Interviewer: The target is a NUDIX hydrolase from Bacteroidales.

Target sequence: MSQRETFDYCPRCGADRLEAHGIKAQHCQRCGFTYYHNPSAAVALLVRDLRGRLLVATRGKEPAKGTLDLPGGFVDKGETGEEAAQRELYEESGLRLPTEQFVYAFSLPNSYLYSDFLVPTLDLFYIVQLPSEMPTVRAMDDVAQLSWLTPAEIDPSRFGLISIRQGIARYLSSLAD

Starting binder sequence: DPSRFLGPDGRLRKVPRAREWLVILLIQIVPSQAEEIAEAAKAGDDERLAALYRENEDDIEAILDSQ

Predicted complex (target, then binder):
């Protein structure tokens, strides 16, 4: 399995002159274009109902179709993490909540493989405490199903994306304290 | 040819790493479309990638022209 973190060819001029520039960038020796390998920001949502059940998604598409996931997605330009969390929750479940209800919990670094190239992200986990028991949700966007699971029903190994599995395990561990 | 990613026929160029660069730049510009972008690239759907490039051409070219 071949995995890459860097490019050979400059995307601006096409020259085979894209060379390392420190540990975080590549610089084209021909045209001067510099690309920084910064992580993208993403959010993942730990949405709890009144009884402590967690809103869990079933993936509708590859990769890892049919495995569990959390609501979430990338942070768009100009958004706070809370605004992205609000938008993603609404888009995927139909729940609309004020940004004040999205409470930052922790972050985890991630890399996902894309066409043999690793894309770095920083995943920001938010907790949302709802005042009702299992409020009605509607699976939307690329989500095949949404379910309310108790902590005992949640098995981290059923989460197909590594960063989400790690975040779920960390969240469940915090409940045992 | 003025486009770094599309040939004169409107199809994705076959230059080295064009597909990977296009995907990386698209994810930075429209991260809300990240799943669609990744799926198209995994499937080798160059027509869909070309369409995504056209929808975002001004932003991609601005990144490439910046210092």
């Amino acid at each position: 399995m071949s995995q890459r973190e860097t490019f050979d060819y400059c995307p601006r001029c096409g020259a085979d002159r894209l060379e390392a520039h420190g540990i975080k960038a590549q610089h084209c020796q021909r045209c001067g274009f510099t690309y920084y390998h910064n992580p993208s920001a993403a959010v993942a949502l730990l949405v709890r109902d009144l009884r402590g059940r967690l809103l869990v998604a079933t993936r509708g598409k590859e990769p890892a179709k049919g495995t569990l996931d959390l609501p979430g997605g990338f942070v768009d330009k100009g958004e706070t993490g809370e605004e992205a969390a609000q938008r993603e929750l609404y888009e995927e479940s139909g729940l609309r909540l004020p940004t004040e209800q999205f409470v930052y919990a922790f972050s985890l670094p991630n890399s996902y493989l894309y066409s043999d190239f690793l894309v770095p992200t920083l995943d920001l986990f938010y907790i949302v405490q709802l005042p009702s028991e299992m409020p009605t949700v509607r699976a939307m966007d690329d989500v095949a199903q949404l379910s309310w699971l108790t902590p005992a029903e949640i098995d981290p190994s059923r989460f197909g994306l590594i960063s989400i599995r790690q975040g779920i395990a960390r969240y469940l561990s915090s409940l045992a304290d | 040819d003025p486009s770094r990613f599309l040939g004169p026929d409107g199809r994705l160029r076959k230059v080295p790493r064009a597909r990977e660069w296009l995907v990386i730049l698209l994810i930075q510009i429209v991260p809300s479309q990240a799943e669609e972008i990744a799926e198209a690239a995994k499937a080798g759907d160059d027509e869909r990638l070309a369409a995504l490039y056209r929808e975002n051409e001004d932003d991609i070219e601005a990144i490439l022209d910046s210092q």

Designer: All structures and outcomes here are computed by a structure prediction model, with no experimental check.

Interviewer: The first trial mutates the binder's proline 31 to glutamate. What happens?

Designer: This loop proline rests against the target's Phe74 and Asp76. The mutant comes out behind in the prediction, so the starting design remains the current lead. The binder can no longer be placed reliably, perhaps because glutamate brings a negative charge near Asp76 and loosens the loop.

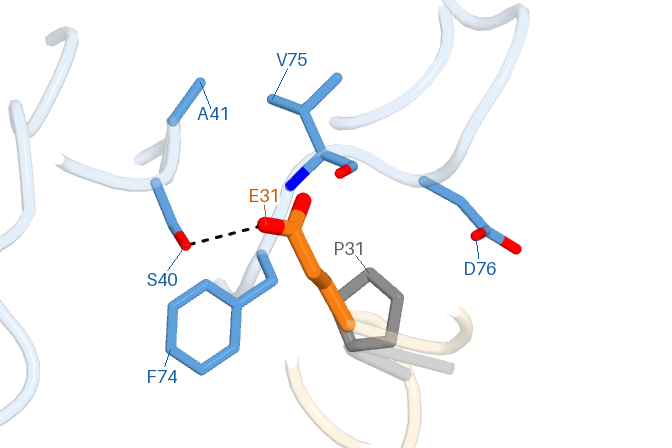
Proline 31 to glutamate near the target's Phe74 and Asp76, with the old side chain gray, the new one orange and target residues blue. Only one of the repeated predictions is pictured each time, with dashes for its possible hydrogen bonds; the description keeps to bonds found in a majority of the models.

Interviewer: What about isoleucine 24 to valine with leucine 64 to phenylalanine?

Designer: Ile24, in the first helix, touches the target's Phe7, Tyr35 and Phe117. Leu64, in the third, meets its Pro11 and Phe33 and hydrogen-bonds to Arg12's backbone. The prediction is about level, and neither mutation is kept. Valine loses Tyr35 while phenylalanine adds packing against Arg12, so the effects may cancel.

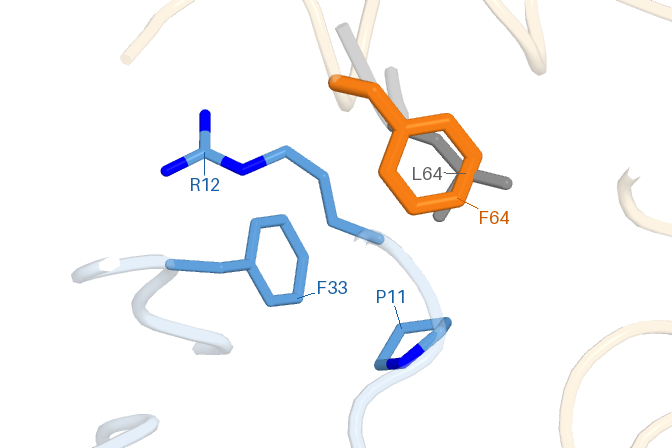
Leucine 64 to phenylalanine beside the target's Pro11, Arg12 and Phe33.

Interviewer: And arginine 17 to tryptophan?

Designer: Arg17, in the first helix, forms a salt bridge with the target's Asp8 and leans on Tyr9, but lies near the target's positive Arg4. This one comes out ahead and becomes the current lead. Tryptophan covers Tyr9, Pro11 and Gly14. Broader packing and relief from repulsion probably outweigh the lost salt bridge.

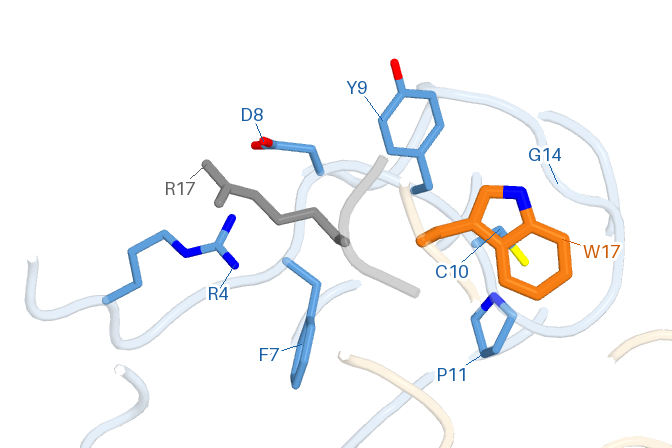
Arginine 17 to tryptophan near the target's Asp8, Tyr9, Pro11 and Gly14.

Interviewer: How do proline 31 to tyrosine and serine 32 to tyrosine fare together?

Designer: Beside the proline's contacts with the target's Phe74 and Asp76, Ser32 hydrogen-bonds to Asp76 through both backbone and side chain. The pair falls far behind in the prediction, with no dependable placement. Two large rings may crowd this loop, though I can't apportion the blame.

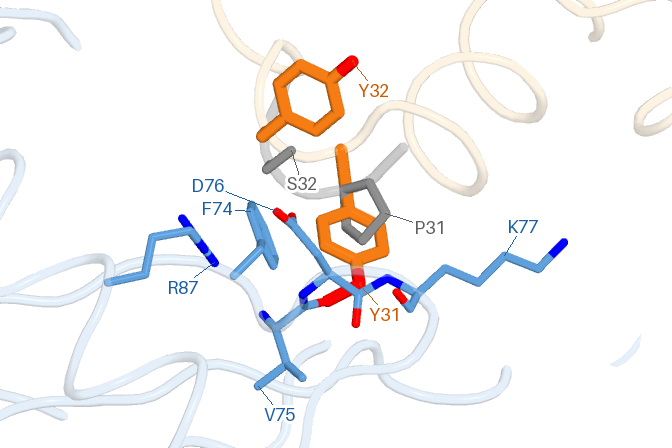
Proline 31 and serine 32 to tyrosine near the target's Phe74 and Asp76.

Interviewer: What does glutamate 35 to asparagine do?

Designer: Glu35, in the second helix, sits near the target's similarly charged Asp142. The prediction hardly moves, and glutamate stays. Asparagine hydrogen-bonds to Asp142, but the binder's Glu20 loses contact with the target's Phe117. Removing that repulsion apparently gains little overall.

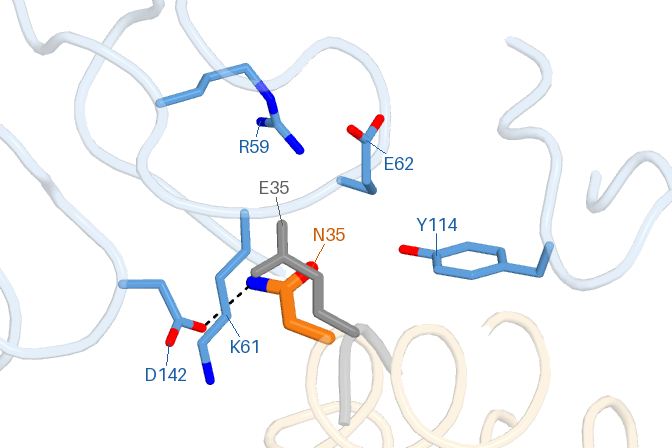
Glutamate 35 to asparagine near the target's Lys61 and Asp142.

Interviewer: Suppose we combine tryptophan 21 to valine with proline 31 to methionine.

Designer: Trp21, in the first helix, nestles among the target's Phe7, Pro11, Leu18 and Tyr35 and hydrogen-bonds to Tyr9's backbone, while Pro31 meets Phe74 and Asp76. The result is roughly a tie, so the current lead stands. The binder shifts, with valine touching Phe7, Tyr9 and Pro11, and methionine reaching Ser40, Phe74 and Val119. This rearrangement may compensate for the lost ring.

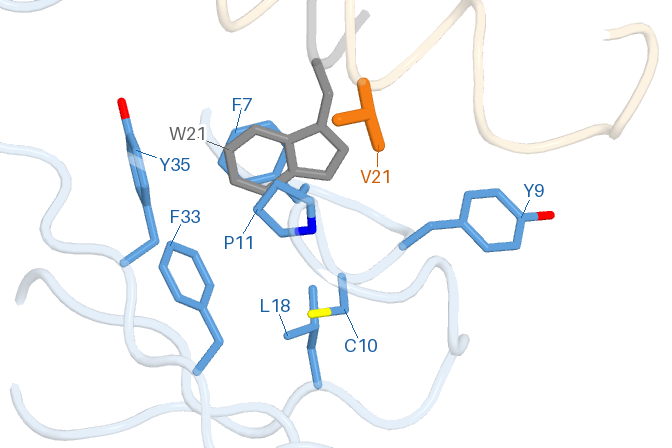
Tryptophan 21 to valine among the target's Phe7, Pro11, Leu18 and Tyr35.

Interviewer: What of arginine 4 to glutamate with serine 32 to tryptophan?

Designer: The binder's Arg4, in a loop, lies against the target's Arg12 and hydrogen-bonds to its backbone, and Ser32 holds the target's Asp76. The design comes out far behind, and the model finds no convincing arrangement. Disturbing either hydrogen-bonding site could be responsible.

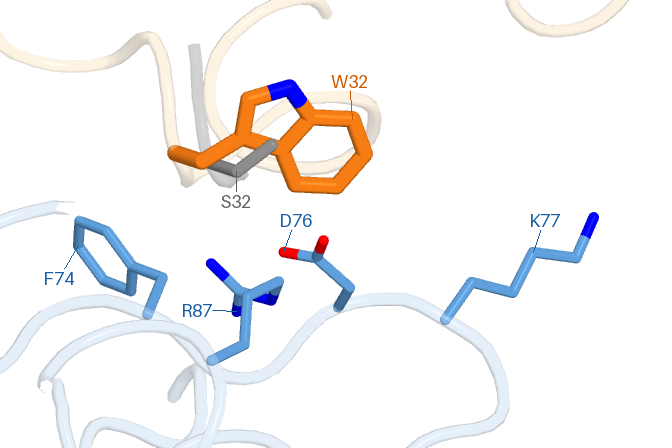
Serine 32 to tryptophan near the target's Asp76 and Lys77.

Interviewer: And proline 31 to leucine alone?

Designer: Again the proline starts against the target's Phe74 and Asp76. The prediction puts leucine far behind, with the binding position uncertain. Hydrophobicity alone seems insufficient, and proline's compact, rigid ring may matter, although methionine is tolerated in the shifted double mutant.

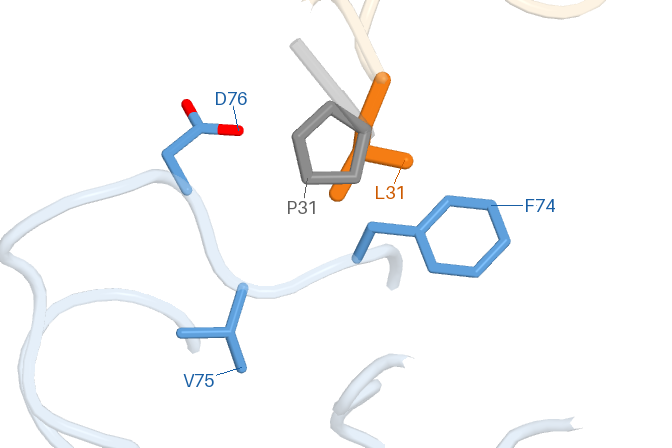
Proline 31 to leucine beside the target's Phe74, Val75 and Asp76.

Interviewer: Next, isoleucine 24 to phenylalanine with aspartate 59 to tryptophan?

Designer: Ile24 touches the target's Phe7, Tyr35 and Phe117, whereas Asp59, in the third helix, has no lasting contact. Together they come out ahead and enter the current lead. Phenylalanine keeps those partners and adds His37, and tryptophan lies against Lys77. The binder's Leu25 and Ile63 also reach Tyr35. Aromatic rings suit both aromatic neighbors and lysine's long chain, so either mutation could contribute.

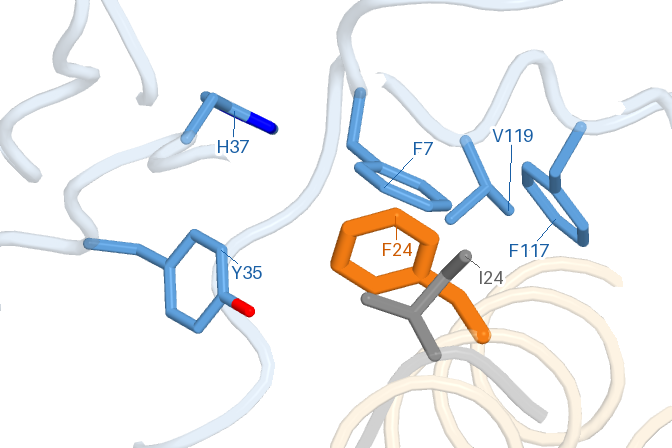
Isoleucine 24 to phenylalanine among the target's Phe7, Tyr35, His37 and Phe117.

Interviewer: How about isoleucine 63 to alanine with leucine 64 to isoleucine?

Designer: Ile63 contacts the target's Tyr35, and Leu64 meets Pro11, Phe33 and Arg12's backbone. These come out behind in the prediction and are dropped. Alanine only grazes Phe33, while isoleucine touches Pro11 and Arg12 but loses Phe33 and the hydrogen bond. Thinner coverage of the target's aromatic residues is a plausible cause.

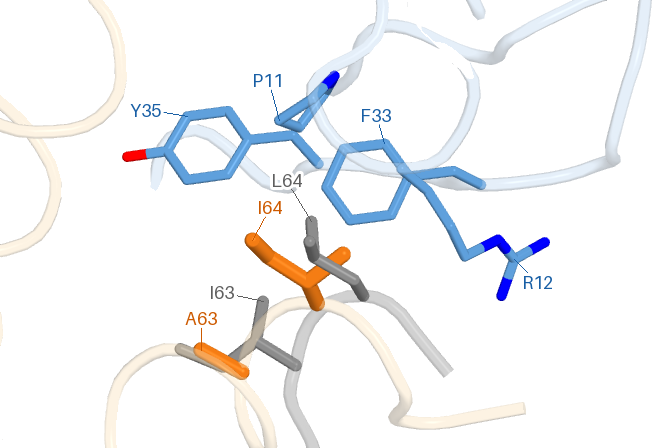
Isoleucine 63 to alanine and leucine 64 to isoleucine near the target's Pro11, Phe33 and Tyr35.

Interviewer: What happens with glutamate 35 to serine?

Designer: Glu35 now rests on the target's Lys61, still near Asp142. The prediction is essentially unchanged, so glutamate remains. Serine just brushes Lys61, Tyr114 and Asp142. Along with the asparagine result, that suggests a tolerant position.

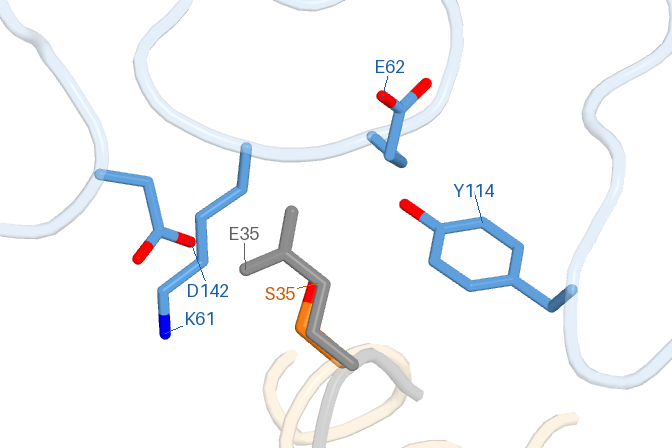
Glutamate 35 to serine near the target's Lys61, Tyr114 and Asp142.

Interviewer: And proline 31 to alanine with glutamine 67 to proline?

Designer: Pro31 sits on the target's Phe74, and the terminal Gln67 skims its Arg12 and Thr34. This combination lands far behind the current lead. Alanine still meets Phe74, and the new proline has no stable partner. The binder's Trp21, Phe24 and Leu25 each lose a contact, so altered backbone constraints may unsettle the first helix, but neither mutation is isolated.

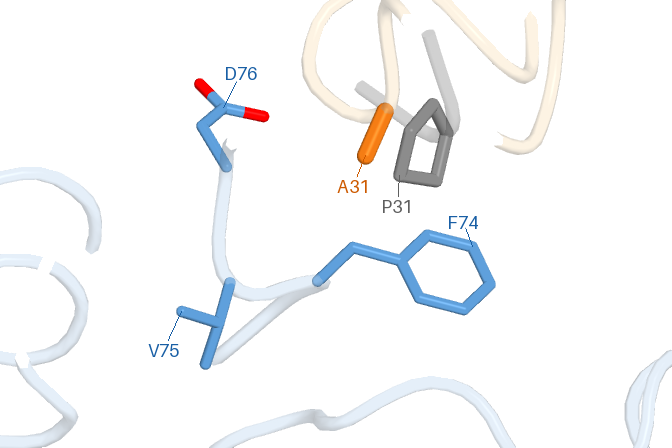
Proline 31 to alanine beside the target's Phe74 and Asp76.

Interviewer: Does aspartate 65 to asparagine matter?

Designer: Asp65, in the third helix, makes only glancing contact with the target's Arg12. The two designs come out about even, and aspartate stays. Asparagine is equally peripheral, suggesting the charge does little here, though the binder's Ile63 slips off the target's Tyr35.

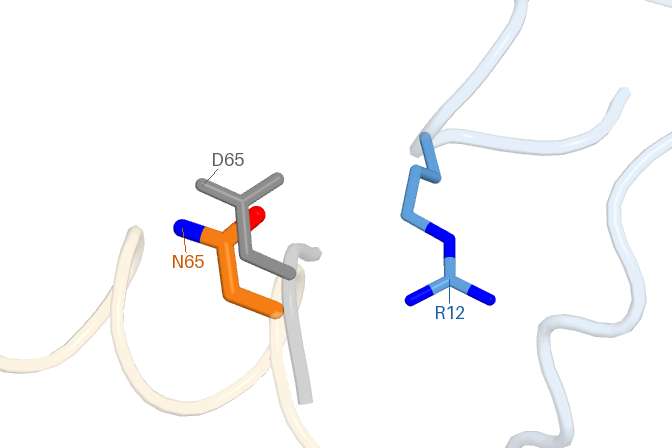
Aspartate 65 to asparagine near the target's Arg12.

Interviewer: What about glutamine 28 to phenylalanine?

Designer: Gln28, in the first helix, lightly touches the target's Tyr35, Asn38, Ser40 and Val119. The mutant comes out behind and is set aside. Phenylalanine merely grazes Ser40, while the binder's Phe24 loses His37, and its Leu25 and Ile63 lose Tyr35. The ring probably disrupts neighboring packing without adding its own.

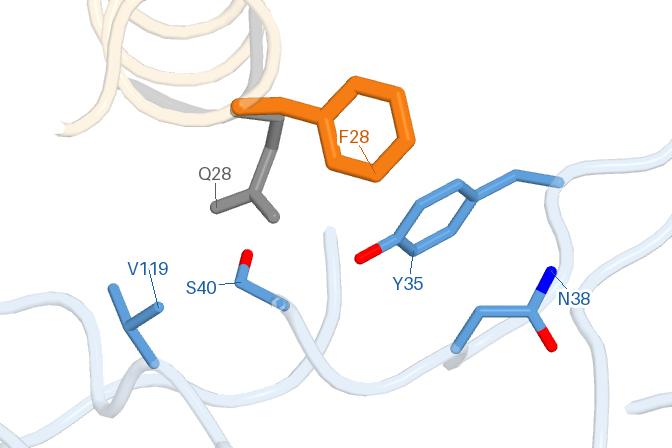
Glutamine 28 to phenylalanine near the target's Tyr35, Asn38, Ser40 and Val119.

Interviewer: How do glutamate 20 to lysine and valine 23 to alanine do?

Designer: Both sit in the first helix, Glu20 forming a salt bridge with the target's Arg4 and Val23 touching its Phe117. The pair comes out ahead in the prediction, giving a new current lead. Lysine pairs with Glu5, hydrogen-bonds to Thr6's backbone and lies along Phe7. Alanine retains Phe117, and the binder's Ile29 gains a backbone hydrogen bond with the target's Lys77. Lysine's reach and alanine's smaller size may both help the helix settle.

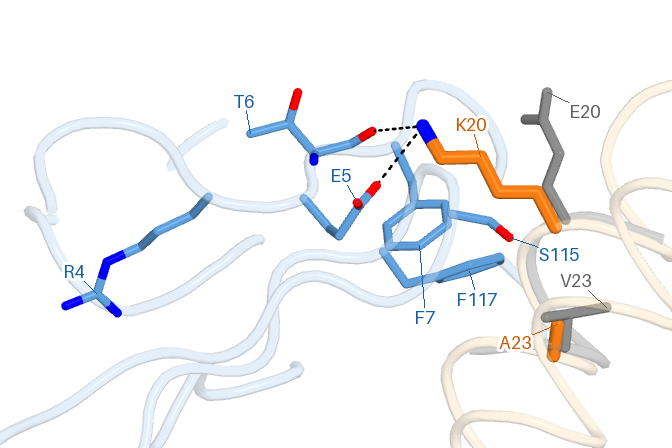
Glutamate 20 to lysine and valine 23 to alanine near the target's Glu5, Thr6, Phe7 and Phe117.

Interviewer: And lysine 20 to glutamine with tryptophan 21 to phenylalanine?

Designer: Lys20 holds the target's Glu5, Thr6 and Phe7, while Trp21 contacts Phe7, Tyr9, Pro11, Leu18 and Tyr35. The prediction places this pair far behind. Glutamine touches only the target's Arg4, and phenylalanine keeps just Phe7 and Pro11. Losing a salt bridge, hydrogen bonds and packing together probably explains it, but the earlier valine tie cautions against blaming position 21 alone.

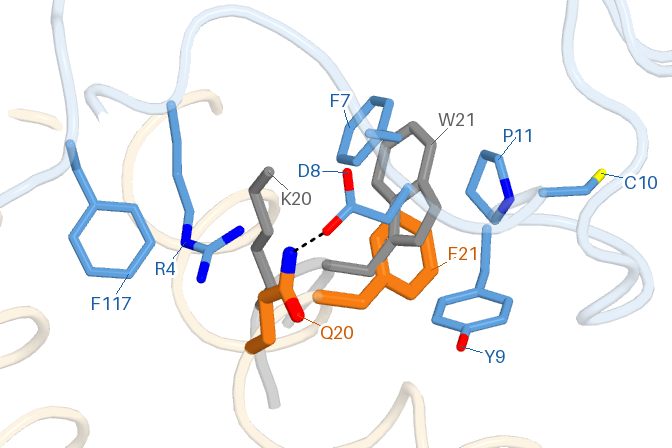
Lysine 20 to glutamine and tryptophan 21 to phenylalanine near the target's Arg4, Phe7 and Pro11.

Interviewer: What about valine 30 to isoleucine with aspartate 65 to asparagine?

Designer: Val30, in a loop, brushes the target's Asp76 and Lys77, and Asp65 grazes Arg12. There is no clear predicted difference, so neither is adopted. Isoleucine skims Asp76 and asparagine skims Arg12, probably too lightly to matter.

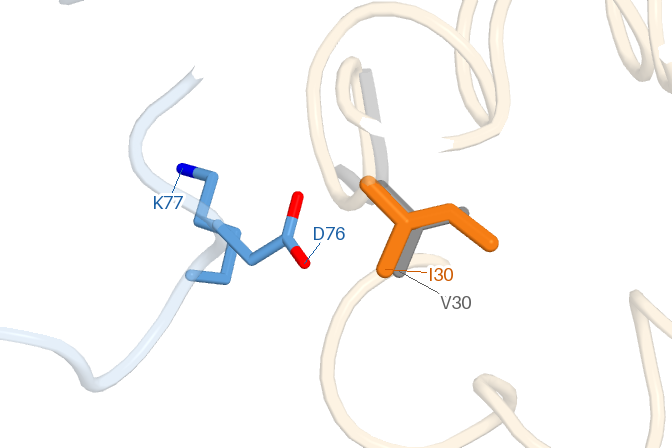
Valine 30 to isoleucine near the target's Asp76 and Lys77.

Interviewer: Which design is best overall?

Designer: The one combining Trp17, Lys20, Ala23, Phe24 and Trp59. It comes out far ahead of the start, with a confidently predicted interface.

Final sequence: DPSRFLGPDGRLRKVPWARKWLAFLLIQIVPSQAEEIAEAAKAGDDERLAALYRENEDWIEAILDSQ

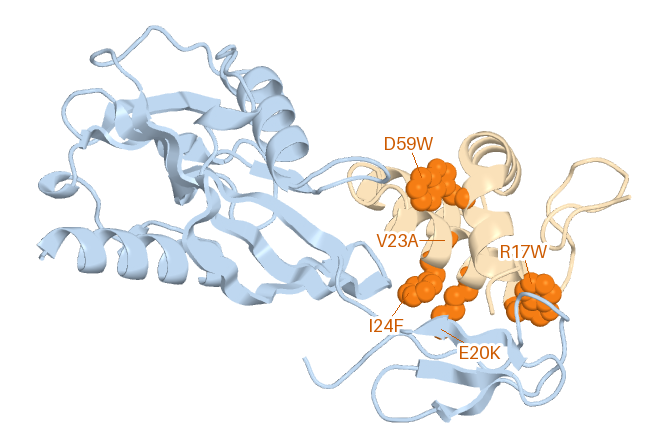
The final complex, with the target pale blue, the binder pale orange and the side chains that differ from the start as orange spheres.

Interviewer: What does this target want from a binder?

Designer: The predictions favor aromatic side chains at binder positions 17, 21 and 24, covering the target's Phe7, Tyr9, Pro11 and Tyr35, with sizable hydrophobic residues at 63 and 64 against Tyr35 and Phe33. They favor lysine at 20 for the target's Glu5, alanine at 23 against Phe117 and tryptophan at 59 along Lys77, though each arrives with a partner mutation. The binder's Pro31 and Ser32 are best kept against the target's Phe74 and Asp76, and its Arg4 against the target's Arg12. Positions 30, 35 and 65 tolerate the modest changes tried. The predictions argue against glutamate or leucine at 31, large rings at 28 or in the loop at 31 and 32, and trimming 20 and 21 together.